Biochemist: This site mixes greasy patches with charged side chains and exposed backbone. How does a binder cover the grease without stranding the polar groups?

Structural biologist: That is the problem for this 90-residue minibinder, aimed at a bacterial gamma-butyrobetaine hydroxylase-like N-terminal domain-containing protein. All structures and binding changes here come from a model's predictions, and none is measured.

Biochemist: The target sequence is MIAPSSLEKRDDRILVVTWNDGNRTEYDVRELRLNCPCATCVNEWTGKKTLDPAKVPQDVKPVRLFSVGRYAMGIQWSDGHSTGIFAYDYLRRLSQR

The starting binder is DDALVEKLLYASKKESRKIFAIYAKDDEGFERLWEMIFRHLARVREVGKFNRLISRLFDYFLRRSGDQKRVNEIYTRAMRKAGFVELSLQ

Modelled complex:
């Protein structure tokens, strides 16, 4: 079962996840915010993003992160957005882009 | 209660609002409903199916409160009560 073993912030720009399999992945935090999978950011029927990038501050950053069960993390953002549940397999897939 | 959460997962937007109106009349009610949802979520592998429900309830509460900071505080408190652990960011 893949899960984070540690989280690091490099500047206010990069979230670094070390996974329990020893791999590391890096995420530009604004890009991660733009890829929030919640139902206000993505249309669940079409899969298309409904979030307007212009409404996301350039300096947006994570302010709190929670384990959510065994398979996901919740990220709360500096712009007040809090409902994103990021499945670990989703996070791993994002890093392959 | 697992039965209520399952009902909400598959309810229409209109049905969801009726249920919210019954179970979440004040801040304590919202917190309790969030906690039920999160406890159910904690036991499933397919966490993505909760996205619609979580967004609907958040929006419902926000519309009534008008205070996103307070809604976030209640949401966060419910996450903690459900046993979701804050992760350290080094």
């Amino acid at each position: 079962m893949i899960a984070p073993s540690s989280l690091e912030k490099r500047d206010d720009r990069i979230l670094v996840v070390t996974w329990n399999d020893g791999n590391r992945t890096e995420y530009d935090v604004r890009e991660l915010r733009l890829n929030c999978p919640c139902a206000t950011c993505v249309n669940e029927w079409t899969g298309k993003k409904t979030l307007d990038p212009a409404k996301v501050p350039q300096d947006v950053k994570p302010v709190r992160l929670f384990s959510v069960g065994r398979y996901a993390m919740g990220i709360q953002w500096s712009d007040g957005h809090s409902t994103g549940i990021f499945a670990y397999d989703y996070l791993r897939r994002l890093s392959q882009r | 209660d697992d039965a209520l959460v399952e009902k909400l997962l598959y309810a229409s937007k209109k049905e969801s609002r009726k249920i919210f109106a019954i179970y979440a009349k004040d801040d304590e009610g919202f917190e309790r409903l969030w906690e039920m949802i999160f406890r159910h979520l904690a036991r499933v592998r397919e966490v993505g199916k909760f996205n619609r429900l979580i967004s609907r309830l958040f929006d419902y509460f926000l519309r009534r409160s008008g205070d996103q900071k307070r809604v976030n505080e209640i949401y966060t408190r419910a996450m903690r009560k459900a046993g979701f652990v804050e992760l350290s960011l080094q």

Should I expect the binder mutation p.Leu87Tyr to boost binding?

Structural biologist: No, expect little change. In the binder's tail, Leu87 already lies against target Leu7, Leu65, Phe66, Ser67 and Met73. Tyrosine also reaches target Pro4 and hydrogen-bonds to target Tyr88, apparently for no net benefit. The starting design remains the current lead.

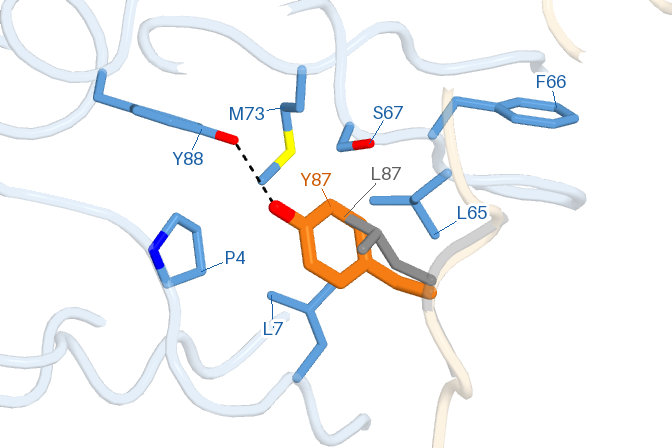
Binder p.Leu87Tyr near target Pro4, Leu65 and Tyr88, with the old side chain gray, the new one orange and target residues blue. These views use one predicted model apiece and draw its polar contacts as dashes; the text follows the consensus of the predictions, so the two can differ.

Biochemist: Is complex formation favoured or disfavoured by p.Met79Phe + p.Val85Trp + p.Ser88Ile?

Structural biologist: Strongly disfavoured, in the prediction. Phe79, in helix 5, adds target Val68 to its contact with Phe66, Trp85 leans on target Ser67, and Ile88 remains peripheral. Binder Tyr75 and Arg80 lose packing, so the extra bulk may unseat that helix, but no one mutation can be blamed.

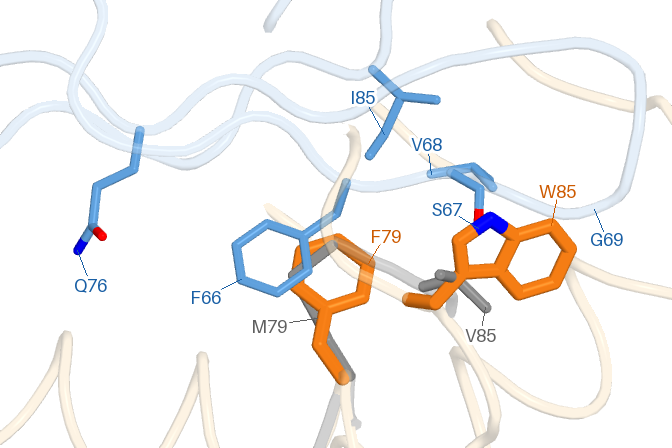
Binder p.Val85Trp and p.Met79Phe near target Phe66, Ser67 and Val68.

Biochemist: If p.Trp34Leu + p.Phe84Leu + p.Leu87Tyr were adopted, would it be worth keeping?

Structural biologist: Yes, predicted binding improves, and this mutant becomes the current lead. Position 34 has no lasting target contact either way. Leu84 keeps target Phe66 and Val68 but releases Ser67, while binder Leu41 and Val44 gain backbone hydrogen bonds to target Tyr71. Tyr87 alone is neutral, so the gain presumably needs one or both new leucines.

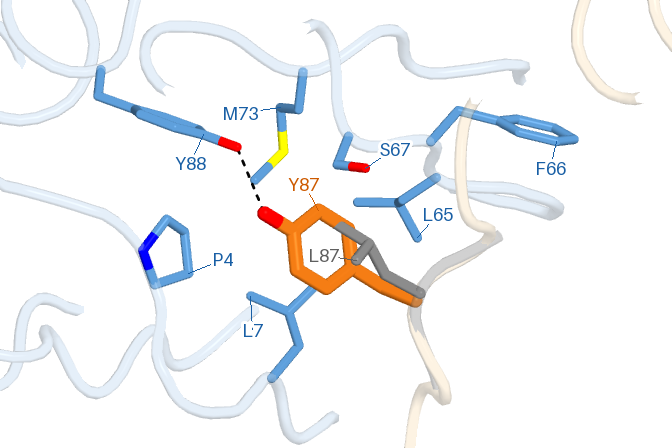
Binder p.Leu87Tyr among target Leu7, Met73 and Tyr88.

Biochemist: Suppose someone swaps in p.Val47Leu. Is that an upgrade?

Structural biologist: No, a predicted downgrade. Either side chain, in helix 4, touches target Tyr71, Ile85 and Ala87, but with leucine those new backbone bonds to Tyr71 disappear. The longer residue probably nudges the neighbouring binder segment away.

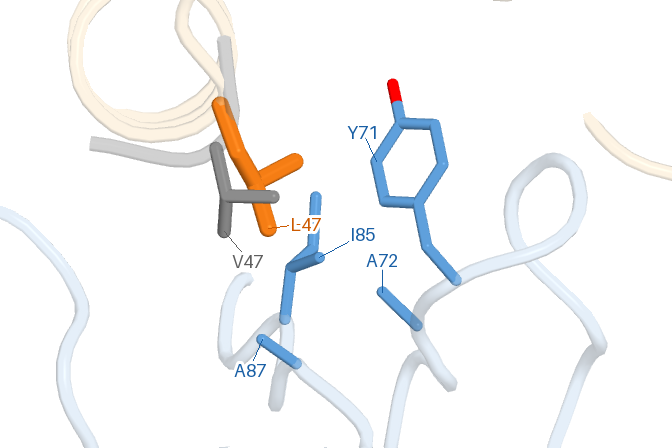
Binder p.Val47Leu beside target Tyr71, Ile85 and Ala87.

Biochemist: Does p.Ile54Leu weaken or strengthen the association?

Structural biologist: Neither, as modelled. Leucine keeps target Ile85 and gives up Thr83, so this helix 4 position seems to tolerate different branching. The lead keeps isoleucine.

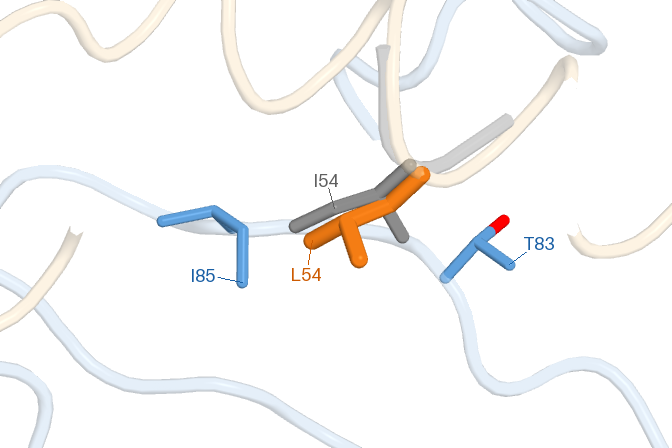
Binder p.Ile54Leu beside target Thr83 and Ile85.

Biochemist: Tell me whether p.Tyr87Phe affects binding.

Structural biologist: Not appreciably, in the model. The ring keeps its packing and loses the hydrogen bond to target Tyr88, suggesting the hydroxyl is dispensable. Tyrosine stays.

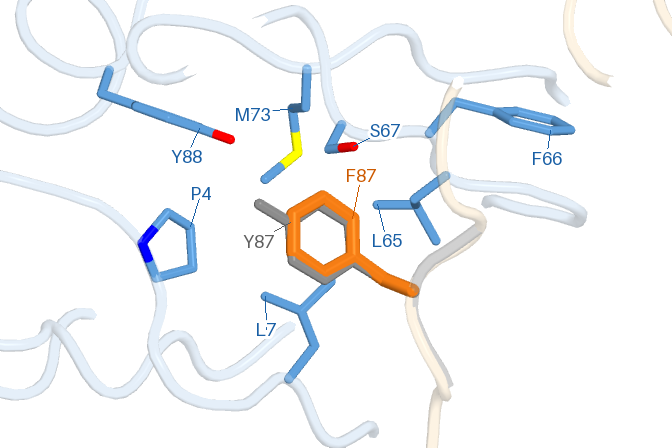
Binder p.Tyr87Phe near target Leu65, Met73 and Tyr88.

Biochemist: Should I expect a boost from p.Asn72Tyr?

Structural biologist: No, expect a steep decline. Asn72, in helix 5, hydrogen-bonds to target Ser82 and the Gly80 backbone. Tyrosine keeps the Gly80 bond but merely rests against Ser82, and binder Gln68 loses its own bond to Gly80. This target loop seems to suit a compact polar partner.

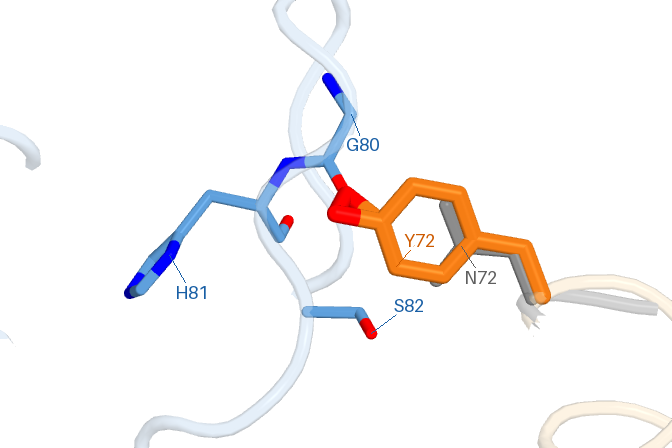
Binder p.Asn72Tyr against target Gly80, His81 and Ser82.

Biochemist: Does p.Thr76Lys favour or disfavour the complex?

Structural biologist: The prediction disfavours it. Threonine touches target Phe66 and hydrogen-bonds to target Gln76. Lysine abandons both and brings its positive charge close to target Arg64, where repulsion probably adds to the cost.

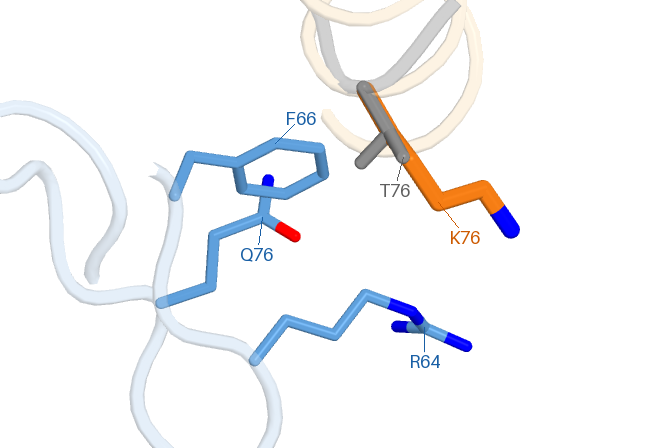
Binder p.Thr76Lys near target Arg64, Phe66 and Gln76.

Biochemist: Would p.Leu41Ala be worth adopting?

Structural biologist: Yes, computed binding improves, and the current lead now includes it. Alanine, in helix 3, sheds leucine's packing against target Val68, Tyr71 and Ile85 but preserves the backbone bond to Tyr71. Lost contacts don't explain a gain, though a smaller residue may relieve crowding.

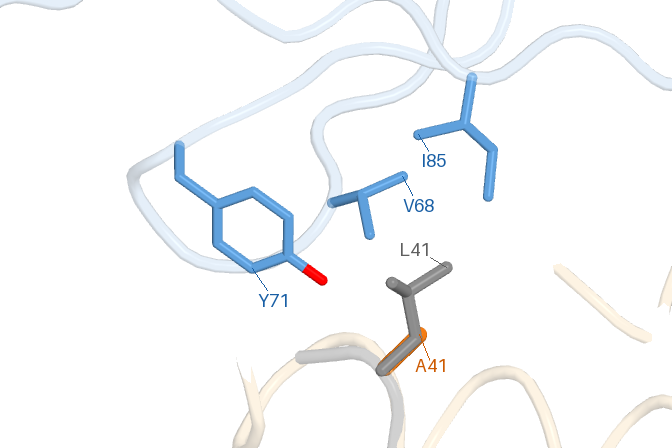
Binder p.Leu41Ala near target Val68, Tyr71 and Ile85.

Biochemist: Would swapping in p.Ala42Gly + p.Phe50Ile + p.Val85Phe be an upgrade?

Structural biologist: No, the model makes it a downgrade. Positions 42 and 50 only graze the target before and after, and Phe85 keeps the backbone bonds to target Ser67. Binder Asn51 slips off target Pro37, but the contacts offer no clear cause.

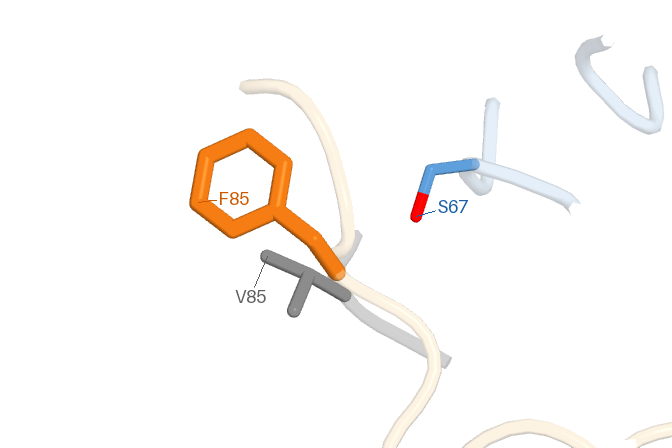
Binder p.Val85Phe beside target Ser67.

Biochemist: Does the p.Phe58Tyr mutant associate more weakly or more strongly?

Structural biologist: About equally, by prediction. Either ring rests on target Thr83 from helix 4, and the hydroxyl finds no target partner. The lead is unchanged.

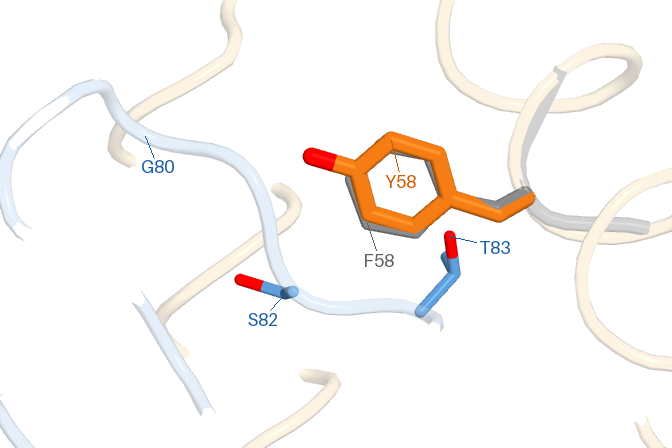
Binder p.Phe58Tyr near target Ser82 and Thr83.

Biochemist: Tell me whether p.Ala41Glu makes a difference.

Structural biologist: It seems to: predicted binding weakens sharply. Glutamate loses the backbone bond to target Tyr71, and binder Arg45 loses both its packing on that ring and its salt bridge to target Asp89. With alanine ahead of both leucine and glutamate, I infer that this spot prefers something small and uncharged.

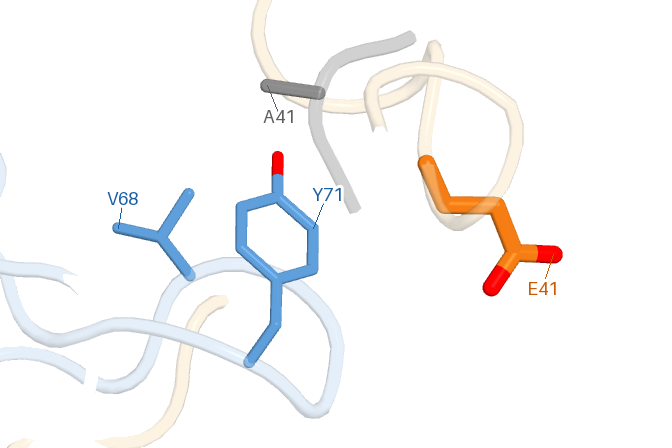
Binder p.Ala41Glu near target Val68 and Tyr71.

Biochemist: Should I expect p.Phe50Ala + p.Tyr75Met + p.Leu84Ile to help binding?

Structural biologist: No, expect a large drop. Tyr75 covers target Ser82 and Thr83 and bonds to the Ser82 backbone, whereas methionine hardly reaches them. Ile84 still meets target Phe66, and position 50 stays marginal. Losing the tyrosine is a plausible cause, but it isn't isolated.

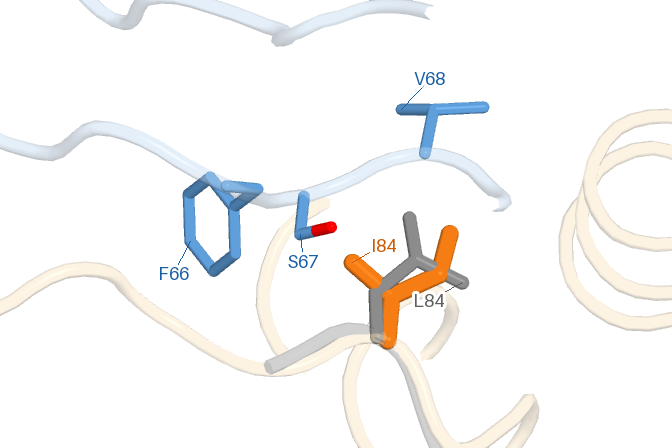
Binder p.Leu84Ile near target Phe66, Ser67 and Val68.

Biochemist: Is the complex favoured or disfavoured by p.Met79Ile + p.Arg80Lys + p.Glu86Asp?

Structural biologist: Heavily disfavoured, as computed. Ile79 keeps target Phe66 but loses Gln76, while Lys80 and Asp86 both leave Phe66. Asp86 gains a salt bridge to target Arg64, which apparently cannot compensate. Binder Arg45 also loses its contacts, and the blame can't be divided.

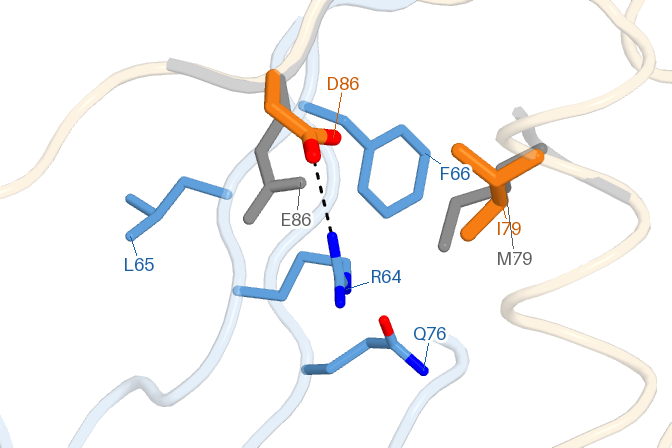
Binder p.Glu86Asp and p.Met79Ile near target Arg64, Phe66 and Gln76.

Biochemist: If we adopt p.Asn51Trp + p.Asp59Gln + p.Met79Gly, is it worth keeping?

Structural biologist: No, modelled binding falls a long way. Trp51 retains packing on target Pro37, Cys38 and Ile85 but loses asparagine's bond to the Ile85 backbone. Gln59 newly touches target Thr40. Gly79 gives up target Phe66 and Gln76, and glycine can destabilise a helix, so several causes are possible.

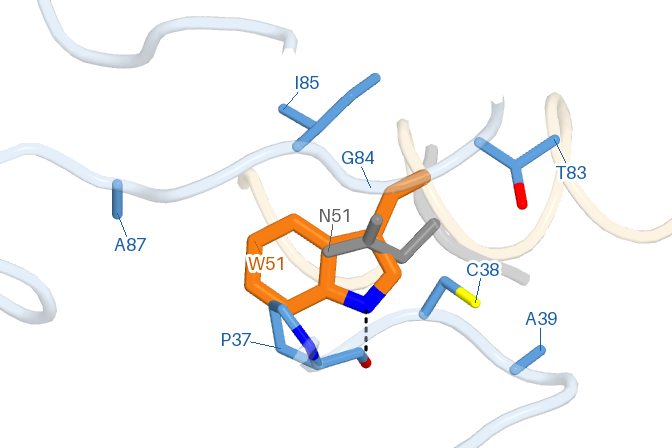
Binder p.Asn51Trp near target Pro37, Cys38 and Ile85.

Biochemist: Suppose we try p.Val44Ile + p.Gln68Arg + p.Tyr87Leu. An upgrade?

Structural biologist: More of a wash, the model says, so the lead stands. Ile44 still bonds through its backbone to target Tyr71, and Arg68 still reaches the target's Gly80 backbone. Leu87 gives up target Pro4 and Tyr88, again suggesting that those extras matter little.

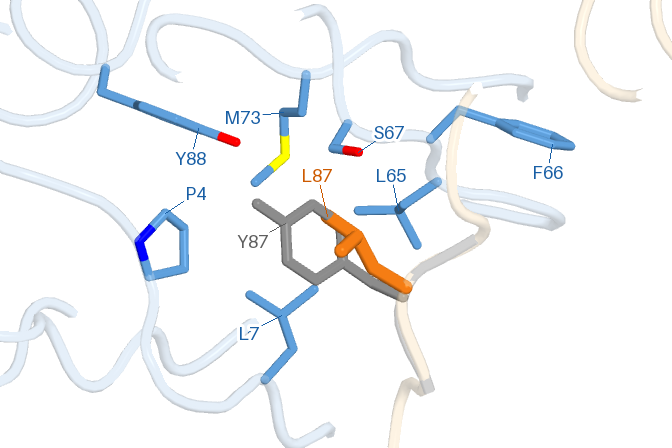
Binder p.Tyr87Leu near target Pro4, Leu65 and Tyr88.

Biochemist: Does p.Glu46Ala weaken or strengthen the association?

Structural biologist: It is predicted to do neither. This loop position only brushes target Tyr71 with either residue, so there seems little to lose. Glutamate stays.

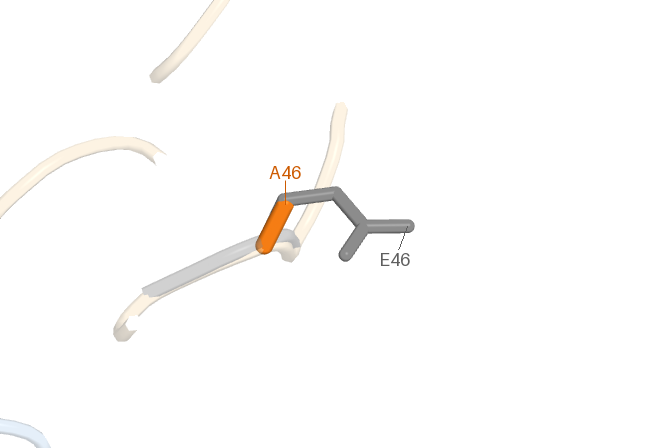
Binder p.Glu46Ala, with no target residue close enough to be drawn.

Biochemist: Tell me whether p.Glu86Trp affects binding.

Structural biologist: It seems to: computed binding weakens greatly. Tryptophan touches target Arg64 and Phe66 as glutamate does, but removes a negative charge beside the arginine. Farther off, binder Val44 and Arg45 lose their hold on target Tyr71, and Arg45 on Asp89, hinting that the bulky ring shifts the whole binder.

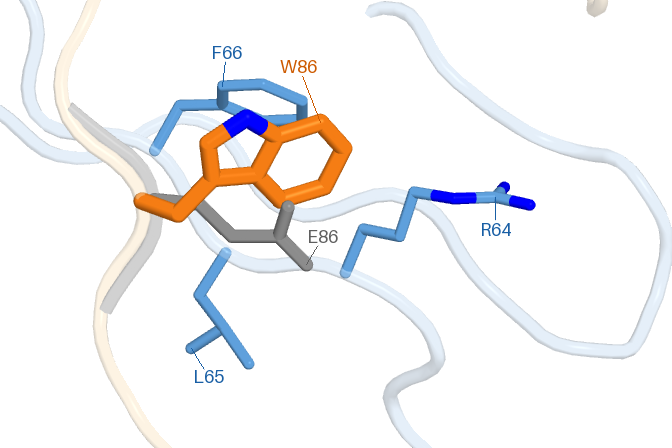
Binder p.Glu86Trp beside target Arg64, Leu65 and Phe66.

Biochemist: Should I expect p.Leu89Met to boost binding?

Structural biologist: No, expect much the same. Methionine keeps target Leu7 and trades Glu8 and Lys9 for Leu65, apparently an even exchange at the tail's end. Leucine stays.

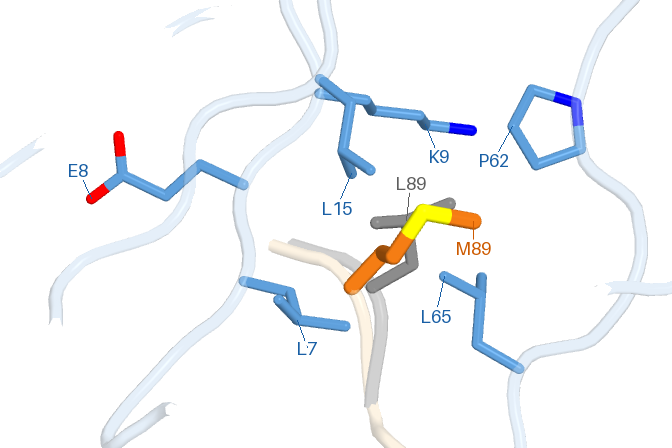
Binder p.Leu89Met near target Leu7, Lys9 and Leu65.

Biochemist: Which design comes out best overall?

Structural biologist: The one carrying p.Trp34Leu + p.Leu41Ala + p.Phe84Leu + p.Leu87Tyr. It is predicted to bind far better than the start, with a confidently modelled interface.

Its sequence is DDALVEKLLYASKKESRKIFAIYAKDDEGFERLLEMIFRHAARVREVGKFNRLISRLFDYFLRRSGDQKRVNEIYTRAMRKAGLVEYSLQ

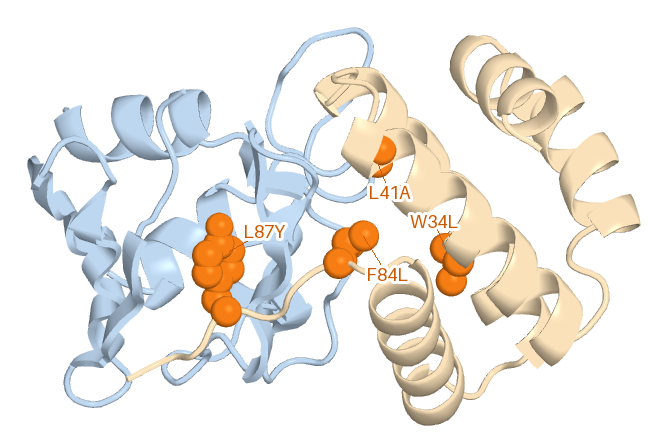
The whole final complex, with the target pale blue, the binder pale orange and side chains that differ from the start as orange spheres.

Biochemist: So what does this target want from a binder?

Structural biologist: The predictions favour close fit over added bulk. Around target Tyr71, they favour a small residue at binder 41 and valine over leucine at 47, with the backbone of 41 and 44 bonded to that tyrosine and Arg45 bridging to target Asp89. The best design meets the target's Gly80 to Ile85 stretch with polar Asn51 and Asn72, aliphatic Ile54, and aromatic Phe58 and Tyr75. It covers target Phe66 with Met79, Arg80, Leu84 and Glu86, though only Glu86 is varied alone.

The tail pairs its backbone with target Ser67, Leu65 and Leu7, and leucine, phenylalanine or tyrosine all serve at binder 87. The predictions argue against glutamate at 41, a large ring at 72 or 86, and lysine at 76, beside target Arg64.